# Mutations in an antibody Fv against ribosomal protein uL23

The target is bacterial large ribosomal subunit protein uL23: MEARDVILRPVVTESSMADIDDKRYTFDVDTRATKTQIKSAIEEIFDVKVIKLNVMNVKGHLKRQGRYSGYTKKRRKAIVTLSADSKEIKLFNEE

The starting Fv, numbered sequentially along each chain, is: VH: EVKLEESGGGLVQPGGSMKLSCVASGFTFSRLYMNWVRQSPEKGLEWVAEIATKARKYGTHYAESVKGRFTISRDDSKSSVYLQMNNLRPEDTGIYYCTRMYFNASDYWGQGTLVTVSA VL: DIVLTQSPASLAVSLGQRATISCRASESLSESYYIRLNWFQQKPGQPPKLLIYSVDDLESGVPARFSGSGSGTDFSLNIHPMEEDDIAMYFCQQRSGNSYTFGGGTKLEIK

Modelled complex:
Amino acid sequence: MEARDVILRPVVTESSMADIDDKRYTFDVDTRATKTQIKSAIEEIFDVKVIKLNVMNVKGHLKRQGRYSGYTKKRRKAIVTLSADSKEIKLFNEE
Amino acid sequence: EVKLEESGGGLVQPGGSMKLSCVASGFTFSRLYMNWVRQSPEKGLEWVAEIATKARKYGTHYAESVKGRFTISRDDSKSSVYLQMNNLRPEDTGIYYCTRMYFNASDYWGQGTLVTVSA
Amino acid sequence: DIVLTQSPASLAVSLGQRATISCRASESLSESYYIRLNWFQQKPGQPPKLLIYSVDDLESGVPARFSGSGSGTDFSLNIHPMEEDDIAMYFCQQRSGNSYTFGGGTKLEIK
């Protein structure tokens, strides 16, 4: 599984953006990705050193549209913490 | 702001060759995969080629319709991607777009350069 | 390669109504990896513009009246309410391994 298949997109919310000051970054990742795969993928893509990794599975939730209903897709999120001397991750095509 | 600018298109006869260029700016070019996608009235949108990053040893992949005839390459120092097209056929006619692959999707496309292969 | 079949090829919708565009894959996209099914809008004389990635995730700057859904082989793009700015061609696109395919497109017009 290639690194770009493991890491789907950075998660950009008010909460996740506040965590950047503490060198914590949140990503949507492949639902089958292991912690080892996620760590390796982030380090490869961004040239950084990950010292802590937390993963969580986000269950789909019920969505209603008139008489029609169904569940949204499940997601897997990873919160990586970088070492103090690591580069920052540039999320929005900053130079 | 992200920009992709293609060049090098034009008129060429069947069996001829042409090299397309795409210059990128506004992002860390070396960290993203780059693609060529073409569009014609007959076939619509058709992916052509992809090139990976240095970390992936610049690996390349091609659509079956162009394999062996087209070569994608990149120069990270010039923020540029290229498409060398050889043994061109009329069905290669179309607008060629350079795109960047931001993780799982082509989120920016250039304006395209027209390639016409006609006798 | 996985073939994407879009329907209808052309669709006319009254302002304010719902437009629904279908994309059917020749193989299930749910079996291997996170589903890489994307939607693009293309207006005349312009390159395609990404609207939705990964089935149902809205690209930054795209209005909330666009939404995506689906799983397996069947996927949809919904536009509600329909506005004049939405007149365009729409394409679905998938990635499987190191290969990409596009749907044939759907022309969306005002009724």

All structures and binding changes are computational predictions, not experimental observations.

## Step 1: light S to K at position 32 and R to M at position 95

The predicted effect of these mutations is much weaker binding. In the baseline, the best design so far, light S32 in CDR-L1 hydrogen-bonds to target R32 through its backbone. Light R95 in CDR-L3 lies against the like-charged target R4 but forms a salt bridge with target D5.

The variant cannot be placed reliably. Methionine cannot keep the salt bridge, and lysine may be repelled by target R32. The starting design remains the baseline.

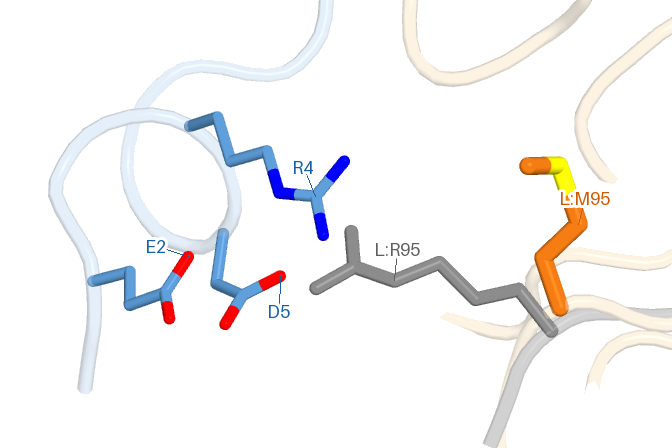
Light R to M at position 95, overlaid on the earlier pose near target E2, R4 and D5, with the old side chain gray, the new one orange and target residues blue. These views use one predicted model apiece and draw its polar contacts as dashes; the description keeps to bonds found in a majority of the models.

## Step 2: light Y to F at position 34 and R to P at position 36

With these CDR-L1 mutations, the interface is predicted to become far weaker. Light Y34 rests on target L8 and K73, and its backbone hydrogen-bonds to target D30. Light R36 holds target D5 by a salt bridge and a hydrogen bond to its backbone.

No dependable pose emerges. Phenylalanine removes only a hydroxyl, whereas proline removes a charge and constrains the backbone, making it the likelier cause. Neither is kept.

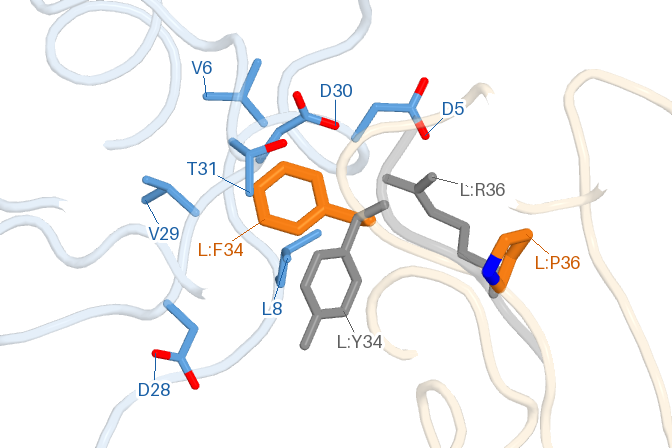
Light Y to F at position 34 and R to P at position 36, overlaid on the earlier pose near target D5, L8 and D30.

## Step 3: light Y to F at positions 33 and 34

Under these mutations, predicted affinity stays about the same. Light F33, in CDR-L1, keeps the tyrosine's contact with target M1 but loses target R32. Light F34 retains target L8 and the backbone bond to D30, and now leans on D30 instead of K73. A few heavy CDR-H3 contacts also lapse.

The two hydroxyls appear dispensable here, which further implicates proline in step 2. The baseline is unchanged.

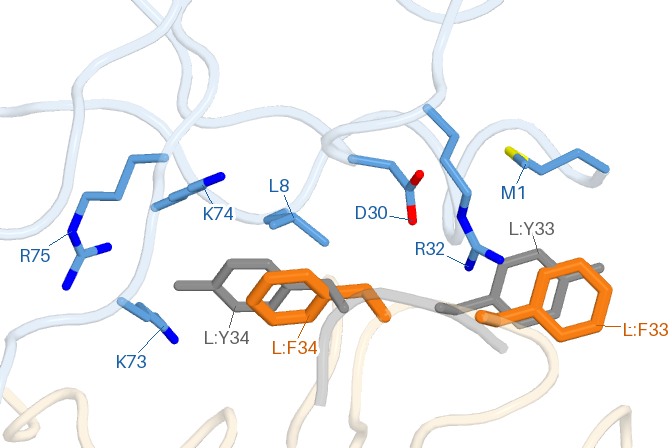
Light Y to F at positions 33 and 34, with target M1, L8, D30, R32 and K73.

## Step 4: light R to P at position 36 and E to Q at position 59

This variant is expected to bind much worse. Light R36 normally pairs with target D5, and light E59 in CDR-L2 with target R9. Both replacements are neutral, and the modelled complex has no settled arrangement.

The proline shared with step 2 again falls under suspicion, leaving the effect of glutamine unknown. Both are discarded.

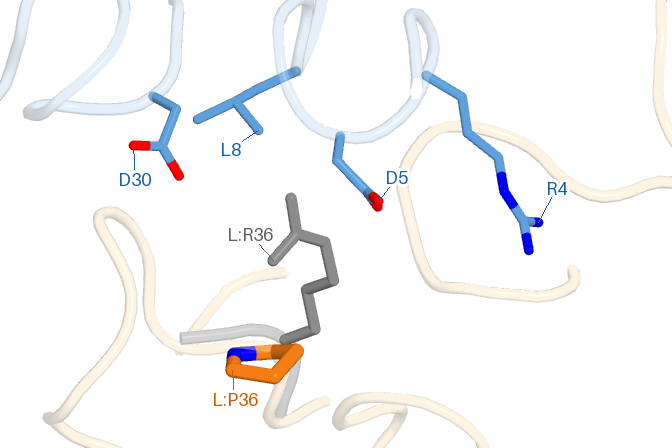
Light R to P at position 36, overlaid on the earlier pose near target R4, D5, L8 and D30.

## Step 5: heavy Y to L at position 102 and light D to R at position 56

Predicted affinity shows a steep decline from the baseline. Heavy Y102 in CDR-H3 covers target R9 and P10 and hydrogen-bonds to the backbone of target L91. Light D56 in CDR-L2 forms salt bridges with target K73 and R75.

The variant's position is uncertain. Leucine lacks both ring and hydroxyl, and arginine brings positive charge to a positive patch, so either could be responsible. The baseline stands.

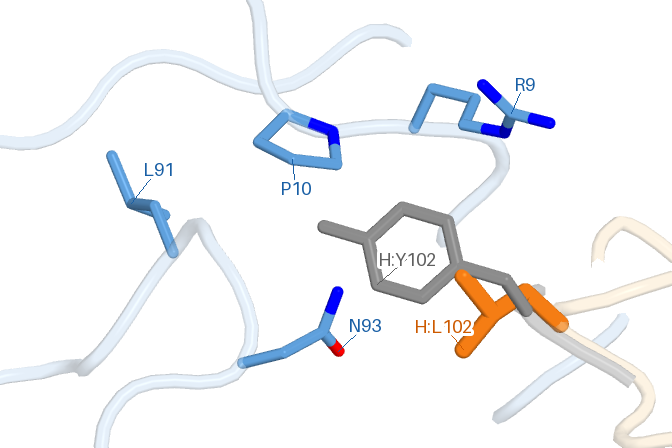
Heavy Y to L at position 102, overlaid on the earlier pose near target R9, P10 and L91.

## Step 6: heavy F to T at position 27 and R to Y at position 31

These CDR-H1 mutations improve predicted target engagement. Heavy F27 lies against target N93, which the smaller T27 only grazes. Heavy R31 contacts target F46 and bonds to its backbone, but sits near the positive target K87. Heavy Y31 instead packs against target F46 and K90 and hydrogen-bonds to the K90 backbone.

Light N98 gains a bond to target R4, while other heavy-chain contacts with target N93 and L91 are lost. Replacing a repelled charge with a ring plausibly helps, although neither mutation is tested alone. Both enter the baseline.

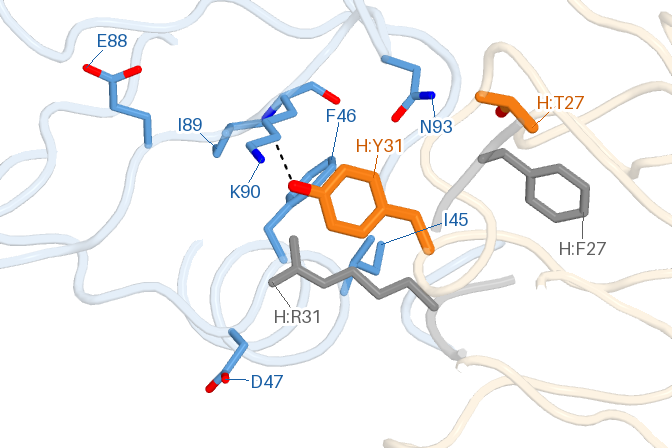
Heavy F to T at position 27 and R to Y at position 31, with target F46, K90 and N93.

## Step 7: heavy Y to N at position 33 and E to Q at position 50

The computed result of this pair is much weaker binding. Both positions meet target R4, with heavy Y33 in CDR-H1 lying against it and heavy E50 in CDR-H2 supplying a salt bridge.

The two amides yield no trustworthy pose, perhaps because the arginine loses an aromatic surface and a countercharge together. Neither is carried forward.

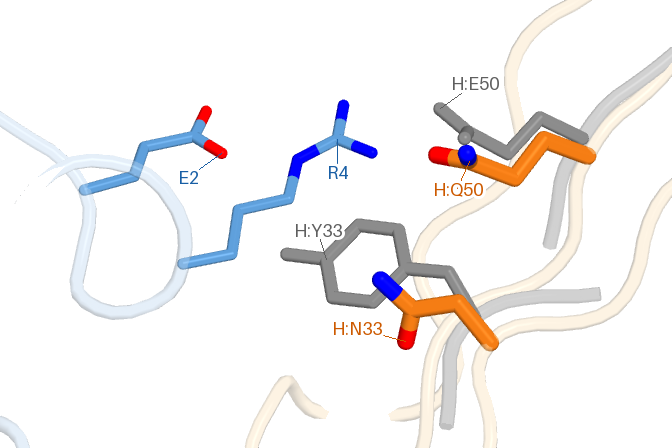
Heavy Y to N at position 33 and E to Q at position 50, overlaid on the earlier pose near target E2 and R4.

## Step 8: light Y to F at position 33 and S to T at position 54

With these mutations, the modelled interface becomes stronger. Light Y33 contacts target T31 and R32 in the current baseline, whereas F33 settles against target M1 and D30. In CDR-L2, light T54 keeps the serine's backbone hydrogen bond to target K73 and adds a side-chain bond to it.

Heavy N104 gains a bond to the target L8 backbone, while heavy F103 releases target R9, I45 and F46. Since light F33 brings no net gain in step 3, threonine may contribute, but the backgrounds differ. Both join the baseline.

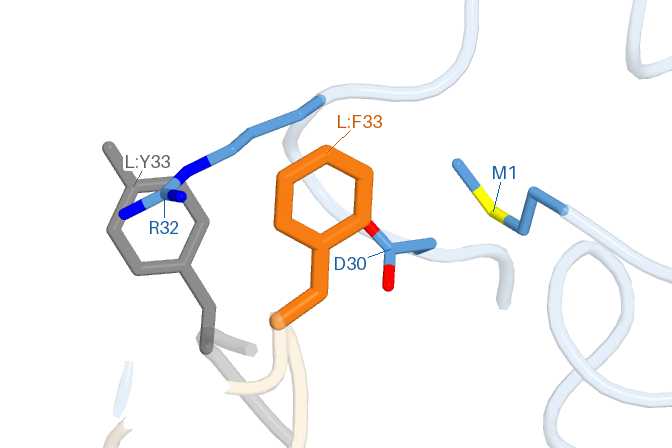
Light Y to F at position 33, with the old binder overlaid on the new pose near target M1, D30 and R32.

## Step 9: heavy Y to R at position 31 and light F to Y at position 33

Under these reversions, predicted affinity moves downward. Heavy Y31 now sits on the hydrophobic target residues I45, F46 and L91. Arginine keeps F46 and bonds to the I45 backbone, but loses L91 and again approaches target K87. Light Y33 only brushes target M1 and D30, where phenylalanine packs.

Heavy V2, T27 and R100 also lose their baseline contacts with target E94. The result supports heavy Y31 and light F33 jointly, and both stay.

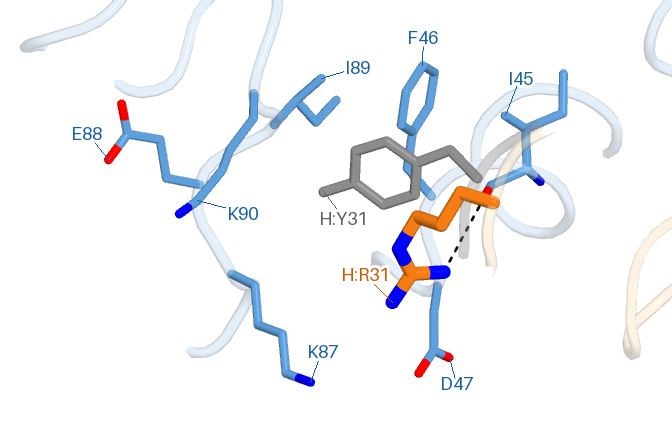
Heavy Y to R at position 31, with target I45, F46 and K87.

## Step 10: light D to S at position 56 and D to N at position 57

This variant is predicted to bind far worse. In CDR-L2, light D56 forms a salt bridge with target K73, and light D57 with target K73 and R75. Their neutral replacements make only glancing contact with K73, and some heavy-chain contacts with target E94 and L91 disappear.

This basic patch seems to need negative charge, which polar groups alone do not replace. The aspartates are retained.

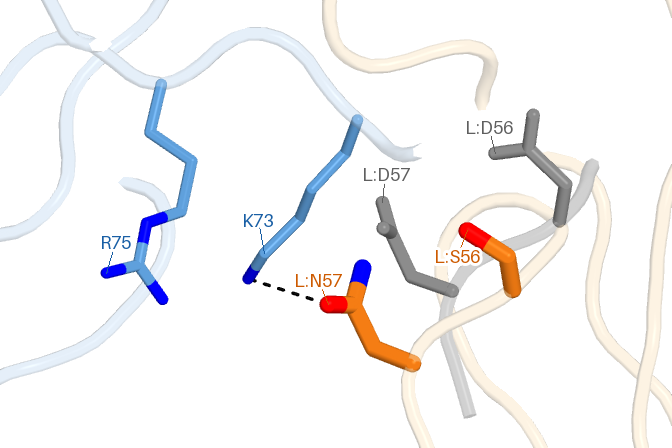
Light D to S at position 56 and D to N at position 57, with target K73 and R75.

## Step 11: heavy R to N at position 56 and light Y to K at position 34

Computed affinity declines from the baseline. Heavy R56 in CDR-H2 hardly reaches target E44, whereas asparagine hydrogen-bonds to it. Light Y34 contacts target L8, D30, T31 and K73 and bonds to the K74 backbone. Lysine keeps only L8 and brings its charge near target K73 and R75.

Repulsion and lost packing probably outweigh the new bond. The baseline is unchanged.

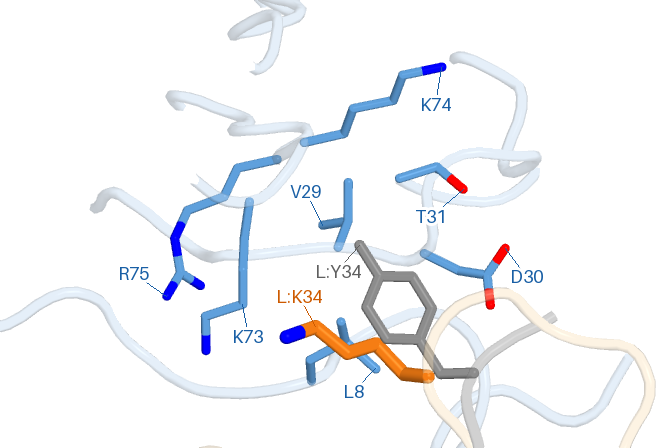
Light Y to K at position 34, with target L8, D30, K73 and R75.

## Step 12: heavy F to Y at position 103 and light D to R at position 56

These mutations sharply reduce predicted engagement. Heavy F103 in CDR-H3 nestles among target I7, L8, P10 and L91, while light D56 pairs with target K73.

No reliable complex is obtained. A hydroxyl may suit that nonpolar site poorly, but the charge reversal shared with step 5 could explain the loss by itself. Neither is adopted.

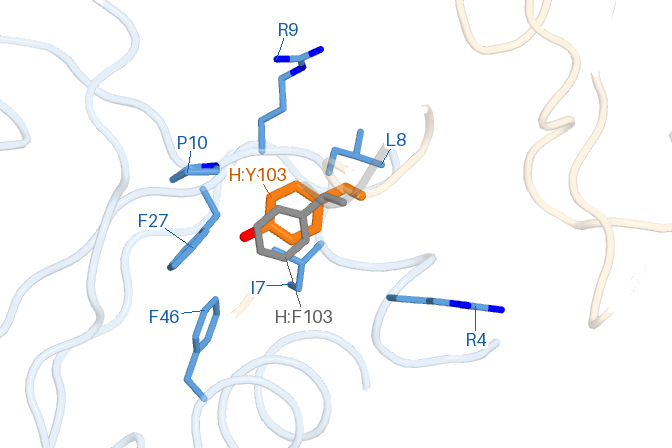
Heavy F to Y at position 103, with target I7, L8, P10 and F46.

## Step 13: heavy R to K at position 100 and Y to D at position 102

The predicted effect of these CDR-H3 mutations is far weaker binding. Heavy R100 forms a salt bridge with target E94, and heavy Y102 covers target R9, P10 and L91. Neither replacement keeps a lasting contact.

Lysine preserves the charge but may lack the necessary reach, and aspartate cannot reproduce the ring's surface despite the nearby target R9. The baseline stands.

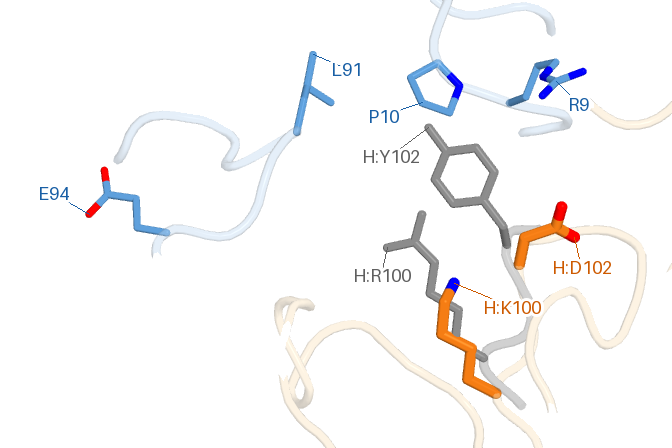
Heavy R to K at position 100 and Y to D at position 102, with target R9, P10, L91 and E94.

## Step 14: light F to Y at position 33 and S to N at position 96

With this pair, the interface is expected to become weaker. Light Y33 leaves target M1 and D30 for target R32. Light position 96, in CDR-L3, makes no persistent contact as serine or asparagine, so direct contacts cannot explain any effect it has.

Some heavy-chain contacts with target E94 and L91 also vanish. As in step 9, tyrosine accompanies a decline without being isolated. Neither mutation is kept.

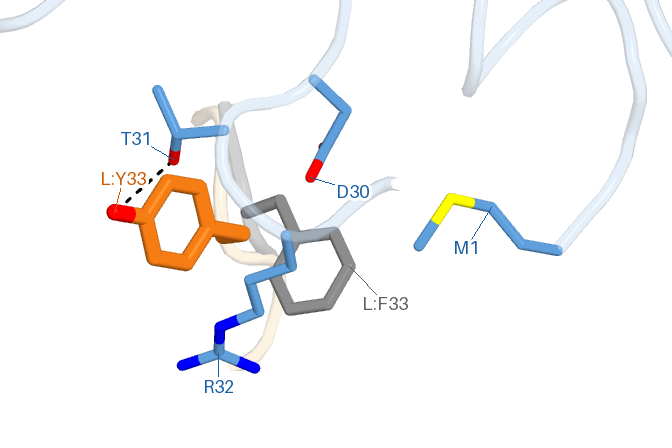
Light F to Y at position 33, with target M1, D30 and R32.

## Step 15: heavy R to Q at position 100 and light F to L at position 33

Under these mutations, predicted affinity falls steeply. Heavy Q100 loses the salt bridge to target E94 and finds no stable partner. Light L33 gives up target M1 and D30 and only skims target R32.

The binder shifts on the target, and new CDR-H3 packing against target P10, I45 and F46 evidently does not compensate. Both mutations are dropped.

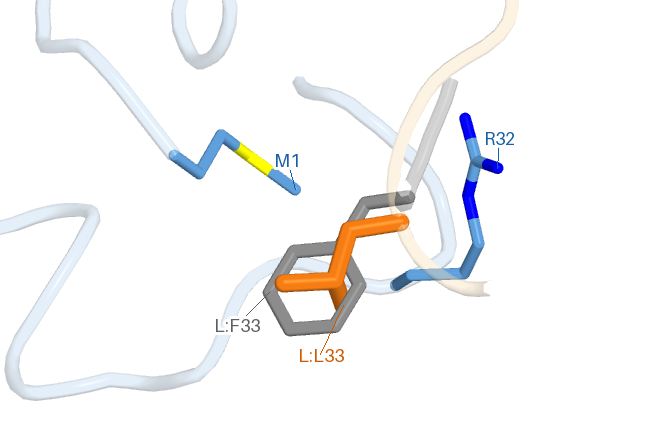
Light F to L at position 33, with the old binder overlaid on the new pose near target M1 and R32.

## Step 16: heavy Y to D at position 33 and light F to V at position 33

This variant is modelled to bind much worse. Heavy D33 replaces the ring's packing on target R4 with a salt bridge, but heavy R56 also moves close to that like charge. Light V33 loses target M1 and scarcely meets target D30 and R32.

Heavy T27 and R100 release target E94, and light R36 loses its bond to the target D5 backbone. An added salt bridge apparently cannot offset the loss of both rings. The baseline is retained.

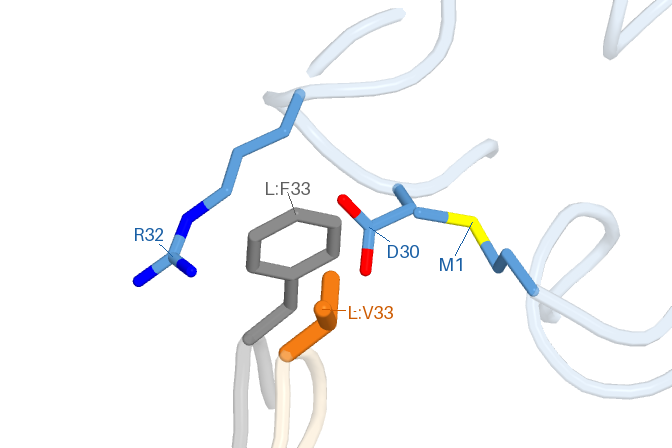
Light F to V at position 33, with target M1, D30 and R32.

## The final design

The best design is the step 8 variant, carrying heavy T27 and Y31 and light F33 and T54. It is predicted to bind far better than the starting Fv, with moderate confidence in the modelled interface.

Its sequence is: VH: EVKLEESGGGLVQPGGSMKLSCVASGTTFSYLYMNWVRQSPEKGLEWVAEIATKARKYGTHYAESVKGRFTISRDDSKSSVYLQMNNLRPEDTGIYYCTRMYFNASDYWGQGTLVTVSA VL: DIVLTQSPASLAVSLGQRATISCRASESLSESFYIRLNWFQQKPGQPPKLLIYTVDDLESGVPARFSGSGSGTDFSLNIHPMEEDDIAMYFCQQRSGNSYTFGGGTKLEIK

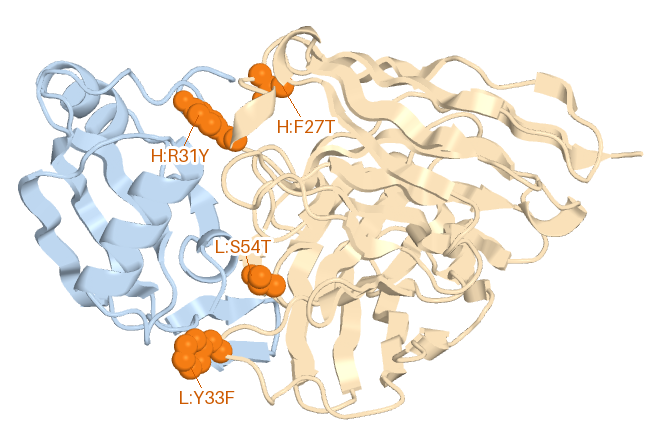
The whole final complex, with the target pale blue, the binder pale orange and side chains that differ from the start as orange spheres.

## What the predictions favor against uL23

The predictions favor aromatic side chains on the target's nonpolar surfaces. Heavy Y31 covers target I45, F46 and L91, while heavy Y102 and F103 cover target I7 to P10 and L91. Light F33 meets target M1 and D30, and light position 34 appears to accept tyrosine or phenylalanine against target L8.

Around these rings, they favor complementary charges. Light D56 and D57 face target K73 and R75, with light T54 adding hydrogen bonds to K73. Light R36 and R95 hold target D5, and light E59 meets target R9. Heavy E50 and Y33 flank target R4, and heavy R100, supported by T27, holds target E94.

The predictions disfavor positive charge near target K73, R75 or K87, proline at light 36, loss of the salt-bridging side chains, and replacement of the rings with smaller or charged residues. Because every step combines two mutations, the preference at any single position remains an inference.